The target is the CdiI immunity protein domain-containing protein from Pseudomonas.

Target sequence: MKLTPELSILRSLLFTYSIENYDDPERERFIASKNINNETELADLFEKLTKPEFLSYKLEIQQWHIETLQHYLNTDENFNSVFYLLDTYFDDEITDHRQFMSVLLRCLQNYTTEATTSK
Starting binder, 80 residues: MTSAERMIAFAKALEKELRKLFKEKGEPTHKEGGKVVERVAKEFKVSPNIVLLALIQHDPDEELAEFAYNVFLEVKDDYP

Structure prediction before any mutation:
Amino acid sequence: MKLTPELSILRSLLFTYSIENYDDPERERFIASKNINNETELADLFEKLTKPEFLSYKLEIQQWHIETLQHYLNTDENFNSVFYLLDTYFDDEITDHRQFMSVLLRCLQNYTTEATTSK
Amino acid sequence: MTSAERMIAFAKALEKELRKLFKEKGEPTHKEGGKVVERVAKEFKVSPNIVLLALIQHDPDEELAEFAYNVFLEVKDDYP
């Protein structure tokens, strides 16, 4: 399978934050409690709710997500297609889509580094 | 049900229906695969792209994941 950079996989990765994913009120309150425009709070959110799903993927798929983020962050991409009609439990609007994705990339890279160095 | 459990449920449901399609058709087209995906996605009330990516991301079988990826490439621009 030849995997090329693809924006829609980022939308899939963010599905955990979608209102379509409605069966856990504690998780909903946790998501809403974070200021997603604060890098530290956003990273804490990703570690709790994105990290477990991301690390459950095969390594090729993990790399696909990292390479997608790297590719598009090296262009003028504003990621509007990822967030278009994506209704989330976030209490705030994302003020800077590229900043959001930069934090995501940093987090995913750290997760893969931790997984390889811890075993 | 957690978010990860929902994604796994999507992947398992699509896997089941695609294996049935292969059993019935032998060599189904990507368009025929796409119709199966739409049916599964309607059942869960999510985008076909989410269901396809759930299967691809969990990769239960290399041949099935590659078929799903090729279907995804054909249909991805039709959905959010």

Everything below, structures and outcomes alike, is predicted in silico: binding is judged from a model's score for the interface, and nothing has been measured.

### Mutant 1: E66N

The first baseline is the starting design, and each mutant changes one residue of the current baseline. The E66N variant will presumably show predicted binding on par with the baseline, which stays as it is. Glu66 sits on the binder's helix 4 and makes only slight contact with the target's Met1. Asn66 does the same. The mutation removes a negative charge, but with so little contact here, that charge probably has little to act on.

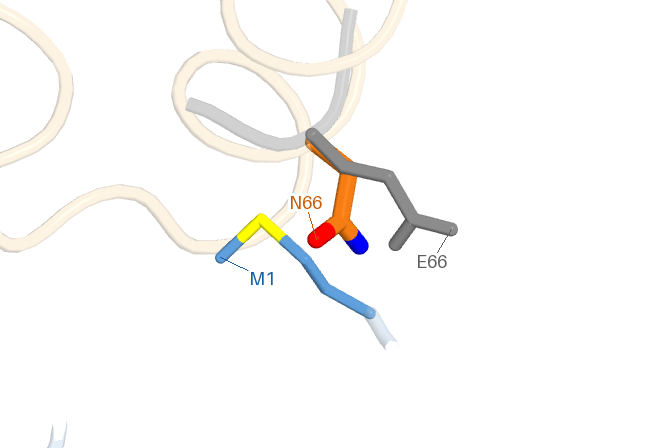
E66N beside the target's Met1, with the old side chain in gray, the new one in orange and target residues in blue. In every panel, a dashed line is a polar contact in that particular model; the description keeps to bonds found in a majority of the models.

### Mutant 2: Q57R

For variant Q57R, the predicted affinity is at parity, and the baseline is kept. Gln57, on helix 3, hydrogen-bonds to the target's Ser12 and His65 and lies against Tyr57, Ile61 and His65. Arg57 keeps both hydrogen bonds and adds one from its side chain to the backbone of the target's Ile9, but it loses the packing against Ile61 and His65. The gain and the loss plausibly offset each other.

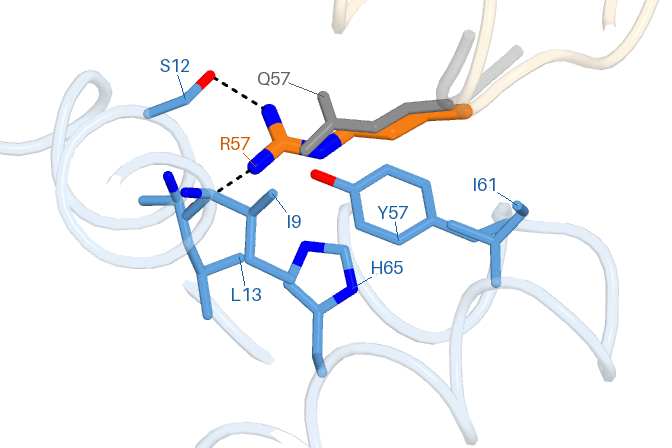
Q57R among the target's Ile9, Ser12, Tyr57, Ile61 and His65.

### Mutant 3: K76R

The K76R variant's affinity for the target is estimated to be close to that of the baseline, which does not change. Lys76, on helix 4, forms a salt bridge with the target's Glu6 and also packs against it. Arg76 keeps the salt bridge but not the packing. Both side chains are positively charged, which probably explains why the swap is tolerated.

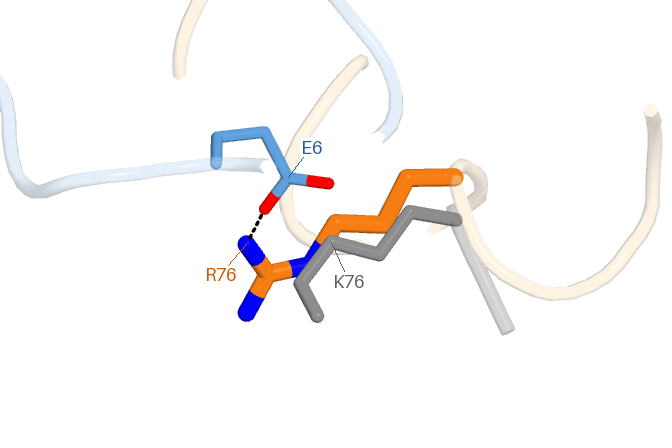
K76R facing the target's Glu6.

### Mutant 4: F10Y

When F10Y is modeled, the predicted complex with the target is essentially unaffected, and the baseline stays. Phe10, on helix 1, stacks against the target's Phe15. Tyr10 touches Phe15 only lightly and brushes Asn21. Elsewhere, the binder's Ser3 and Val46 lose their packing on the target's Thr16 and Phe15. With contacts lost and little gained, the parity is not something the contacts explain.

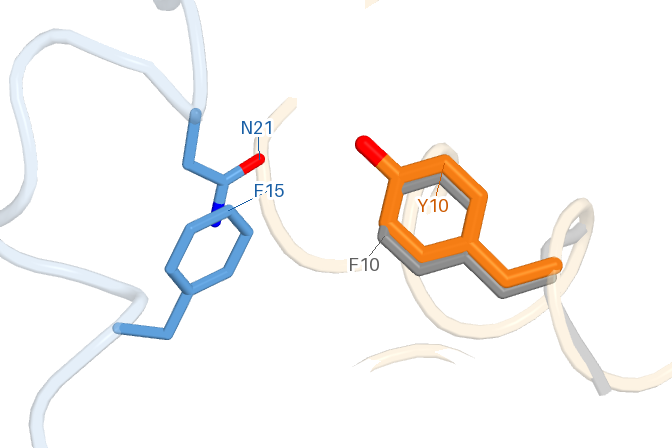
F10Y near the target's Phe15 and Asn21.

### Mutant 5: S3R

Under S3R, the predicted affinity of this binder moves downward, so the mutation is not carried forward. Ser3, near the start of helix 1, hydrogen-bonds to the target's Thr16 and Asn21 and packs on Thr16. Arg3 loses all of this and has only a glancing contact with Asp23. The binder's Leu53 gains contact with the target's Ser8, which evidently does not compensate. Arginine is probably too large to take over serine's close-range role.

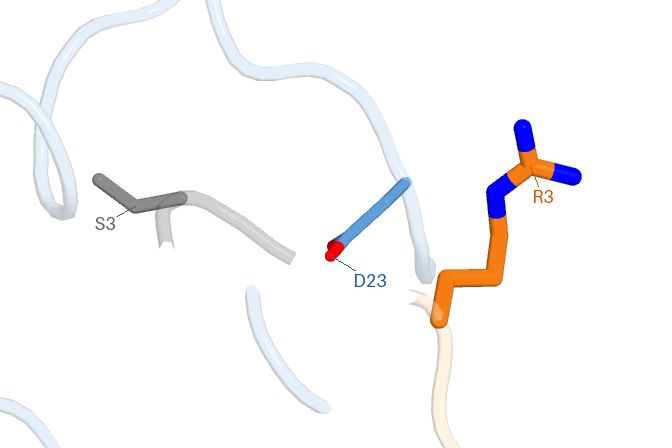
S3R near the target's Asp23, with the old binder laid onto the new pose.

### Mutant 6: L53R

In the presence of L53R, predicted binding to the target appears severely diminished, and the baseline stands. Leu53, on helix 3, nestles against the target's Ile9 and Ser12. With Arg53, the model finds no placement it can trust, so there are no new contacts to interpret. A likely reason is that a charged side chain is costly to bury where a greasy one had been resting against isoleucine.

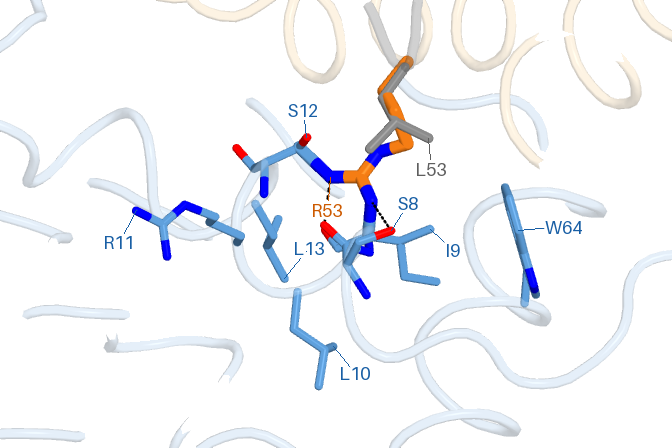
L53R in the region of the target's Ile9, Ser12 and Trp64.

### Mutant 7: K76E

The K76E variant is predicted to show weaker binding than the baseline, which remains in place. This mutation returns to the position facing the target's Glu6, but reverses the charge. Where Lys76 formed a salt bridge, Glu76 puts a second negative charge close to Glu6, and the two should repel. Other contacts shift too: the binder's Asp59 loses its packing and salt bridge with the target's Lys58, while His58 gains packing on Tyr57. The repulsion may therefore be only part of the loss.

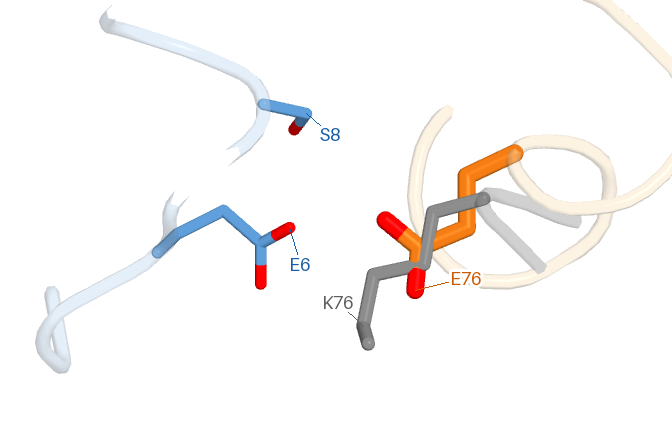
K76E facing the target's Glu6 and Ser8.

### Mutant 8: K76H

For variant K76H, the predicted affinity is again at parity, and Lys76 stays in the baseline. His76 gives up the salt bridge and touches the target's Glu6 and Ser8 only lightly. So the salt bridge does not appear essential to the prediction. Histidine is polar and can carry a positive charge, so it is at least unlikely to clash with Glu6 as a glutamate would.

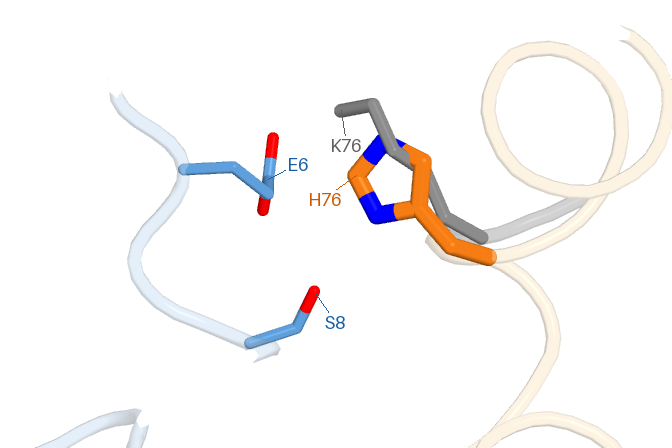
K76H near the target's Glu6 and Ser8.

### Mutant 9: Y69K

The Y69K variant's affinity for the target is estimated to be lower than that of the baseline, which is retained. Tyr69, on helix 4, covers the target's Met1, Lys2, Leu3 and Trp64, and its side chain hydrogen-bonds to the backbone of Lys2. Lys69 keeps only the packing on Met1 and Leu3, though it gains a salt bridge with Glu60. Several contacts also shift elsewhere, with losses at the binder's Met7, Gln57 and Asp59 and gains at Ser3 and His58. The new salt bridge probably cannot replace the broad contact of an aromatic ring.

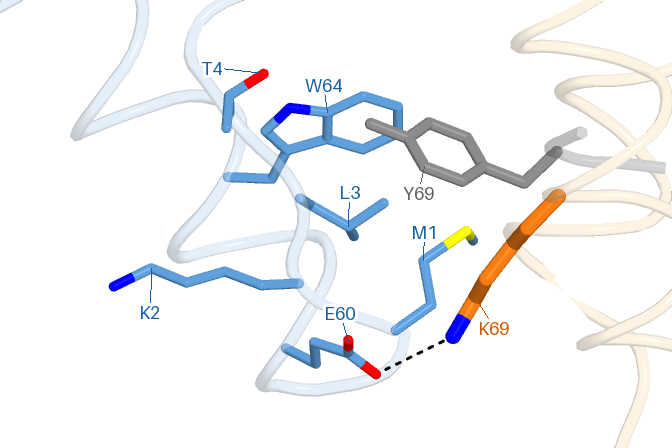
Y69K among the target's Met1, Lys2, Leu3, Glu60 and Trp64.

### Mutant 10: F72V

When F72V is modeled, the predicted complex with the target is strongly destabilized, and the baseline keeps Phe72. This residue lies about one helical turn after Tyr69 and packs against the target's Glu6. With Val72, the model gives no dependable pose, so the new contacts are unknown. Valine is still greasy, but it is smaller and has no ring, which suggests that hydrophobicity alone is not enough here.

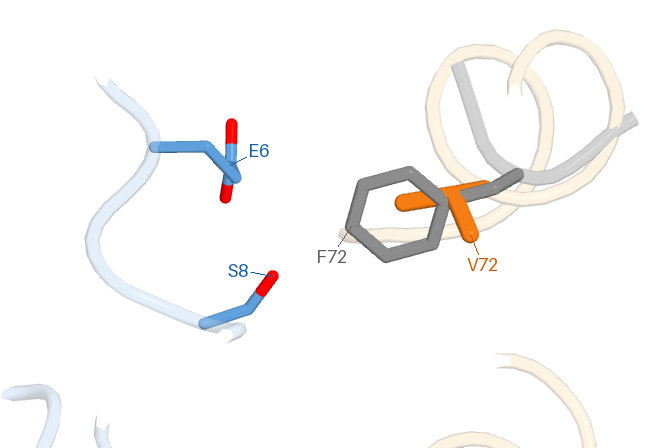
F72V near the target's Glu6 and Ser8.

### Mutant 11: F72R

Under F72R, the predicted affinity of this binder moves sharply downward, and Phe72 stays. One might expect Arg72 to pair with the target's Glu6, the residue that Phe72 packs against. Instead, the model again fails to settle on a reliable pose. Arginine is long but, like valine, lacks an aromatic ring, so the missing ring is a plausible common factor in both losses.

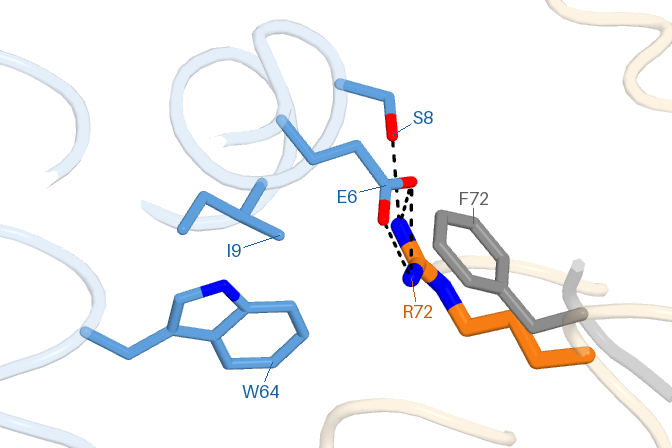
F72R near the target's Glu6, Ser8, Ile9 and Trp64.

### Mutant 12: F10R

In the presence of F10R, predicted binding to the target appears enhanced, and F10R joins the baseline. Arg10 still packs on the target's Phe15, as Phe10 did, and adds a hydrogen bond to Asn21. Elsewhere, the binder's Arg6 gains packing on the target's Tyr22 and a side-chain hydrogen bond to its backbone, and His58 packs on Tyr57. Meanwhile, Ser3 and Met7 lose packing, and Gln57 loses its hydrogen bond to Ser12. A long, polar side chain probably suits a spot where an aromatic residue and an asparagine are both within reach.

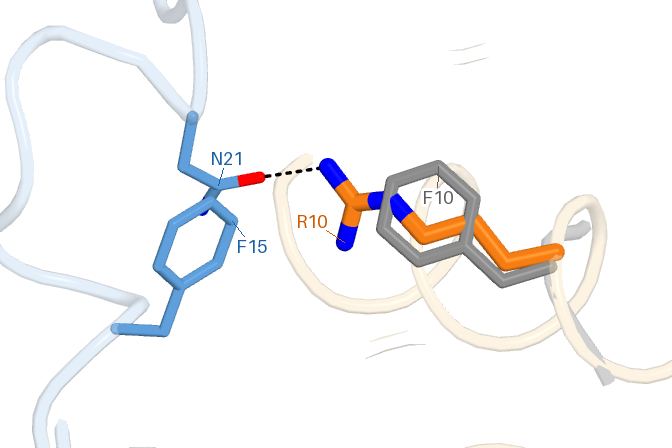
F10R beside the target's Phe15 and Asn21.

### Mutant 13: S3N

The S3N variant will presumably show predicted binding on par with the baseline, which now carries Arg10 and stays unchanged. In this baseline, Ser3 hydrogen-bonds to the target's Thr16 and Asn21. Asn3 keeps both bonds and adds packing on Thr16. Asparagine is small and polar like serine, which fits the parity here and contrasts with the bulky arginine tried earlier.

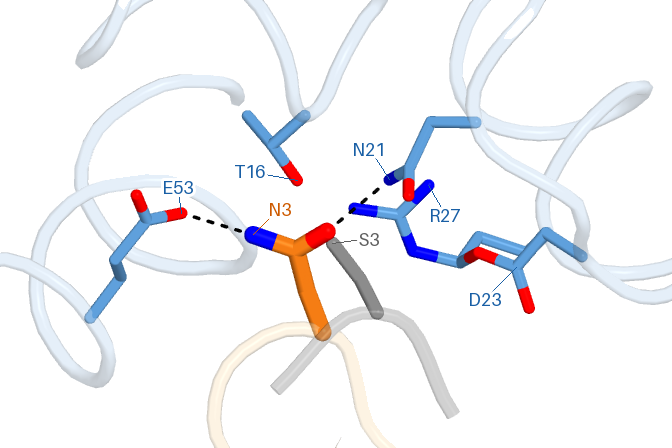
S3N among the target's Thr16, Asn21, Asp23, Arg27 and Glu53.

### Mutant 14: K76I

For variant K76I, the prediction is a large loss of affinity, and Lys76 is kept. Its salt bridge and packing with the target's Glu6 have no visible replacement, because the model offers no trustworthy pose for Ile76. Isoleucine can neither pair with a charge nor form a side-chain hydrogen bond, so it is probably a poor neighbor for glutamate. The histidine mutant, which is polar, held its ground.

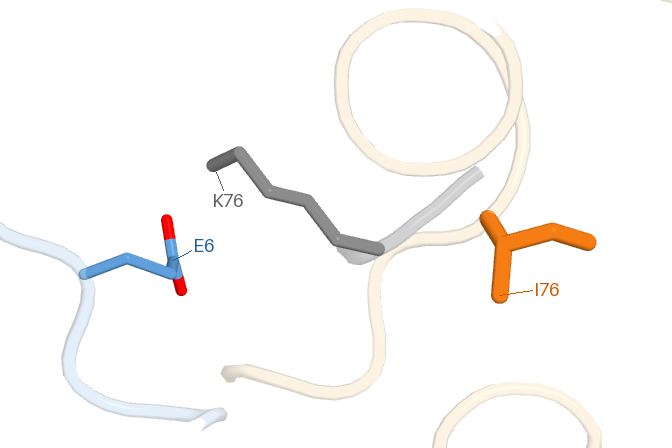
K76I near the target's Glu6, with the variant laid onto the earlier design's pose.

### Mutant 15: G34L

The G34L variant's affinity for the target is estimated to be higher than that of the baseline, so G34L is carried forward alongside F10R. Residue 34, on helix 2, has no steady contact with the target either before or after the mutation. The new contacts arise elsewhere: the binder's Ala4 packs on the target's Glu53, and the backbones of Ile56 and Gln57 hydrogen-bond to Lys58. Any benefit must be indirect. Leucine favors helices more than glycine does, so it may steady the binder's own fold, but the contacts cannot confirm this.

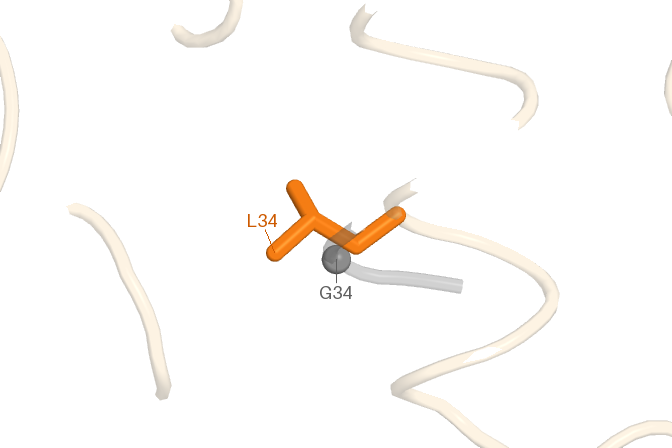
G34L on the binder, with no target residue close enough to be drawn.

### Mutant 16: D59S

When D59S is modeled, the predicted complex with the target is stabilized, and D59S enters the baseline with F10R and G34L. Residue 59 sits in the loop after helix 3. The starting design showed a salt bridge from Asp59 to the target's Lys58, but the current baseline shows only a hydrogen bond from Asp59's backbone. Ser59 keeps that bond, since a backbone contact need not depend on the side chain. The binder's Phe72 also gains packing on the target's Ile9, which may contribute, though the contacts do not show how the two are linked.

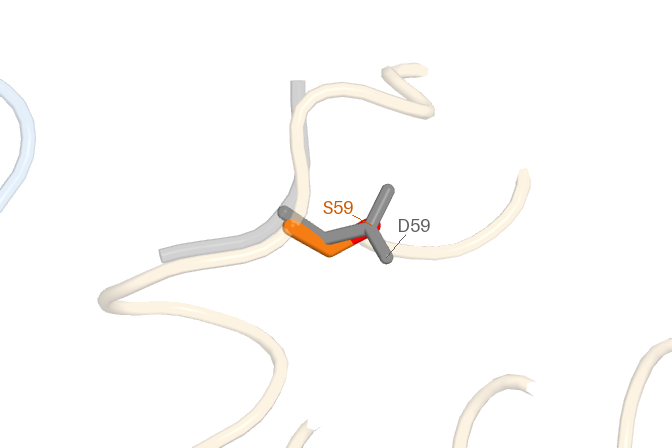
D59S on the binder, with no target residue close enough to be drawn.

### Mutant 17: E66L

Under E66L, the predicted affinity of this binder does not move appreciably, and Glu66 stays. Both Glu66 and Leu66 pack on the target's Met1. A greasy side chain might be expected to suit methionine better, but the prediction shows no clear benefit, much as with asparagine earlier.

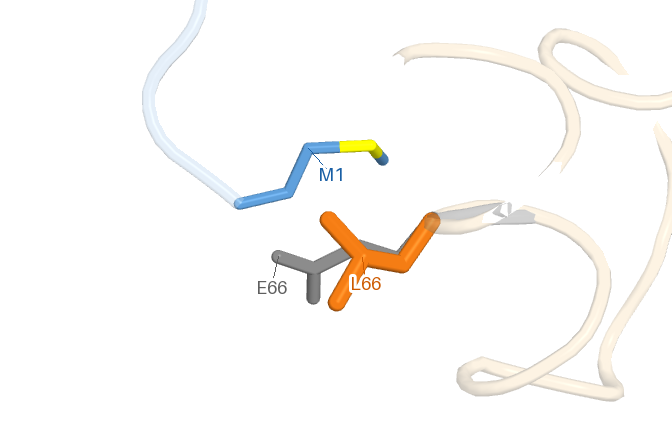
E66L beside the target's Met1.

### The overall best

The best design combines F10R, G34L and D59S, and is predicted to bind far better than the starting design.

Final binder: MTSAERMIARAKALEKELRKLFKEKGEPTHKEGLKVVERVAKEFKVSPNIVLLALIQHSPDEELAEFAYNVFLEVKDDYP

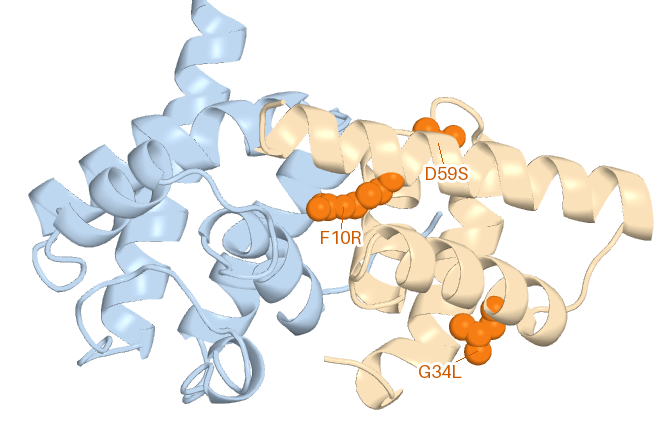
The whole final complex, with the target in pale blue, the binder in pale orange and the side chains that differ from the start as orange spheres.

### What this target wants from a binder

The predictions favor a greasy core on helices 3 and 4. Position 53 wants a hydrophobic side chain against the target's Ile9 and Ser12, and arginine should be avoided there. Position 72 appears to need phenylalanine, or at least an aromatic ring, near Glu6 and Ile9; neither valine nor arginine serves. Tyrosine suits position 69, where it covers Met1, Lys2, Leu3 and Trp64, and lysine is a weaker choice.

Around this core, polarity and charge matter. Position 76 faces Glu6 and accepts lysine, arginine or histidine, but not glutamate or isoleucine. Position 3 favors a small polar residue that reaches Thr16 and Asn21, and arginine looks too bulky. At position 10, arginine is preferred to phenylalanine or tyrosine, with Asn21 and Phe15 nearby.

Positions 57 and 66 are more forgiving of the changes tried. Serine at 59 and leucine at 34 are also favored, but their contacts give only a partial account of why, so these two lessons are the least certain to carry over to another binder.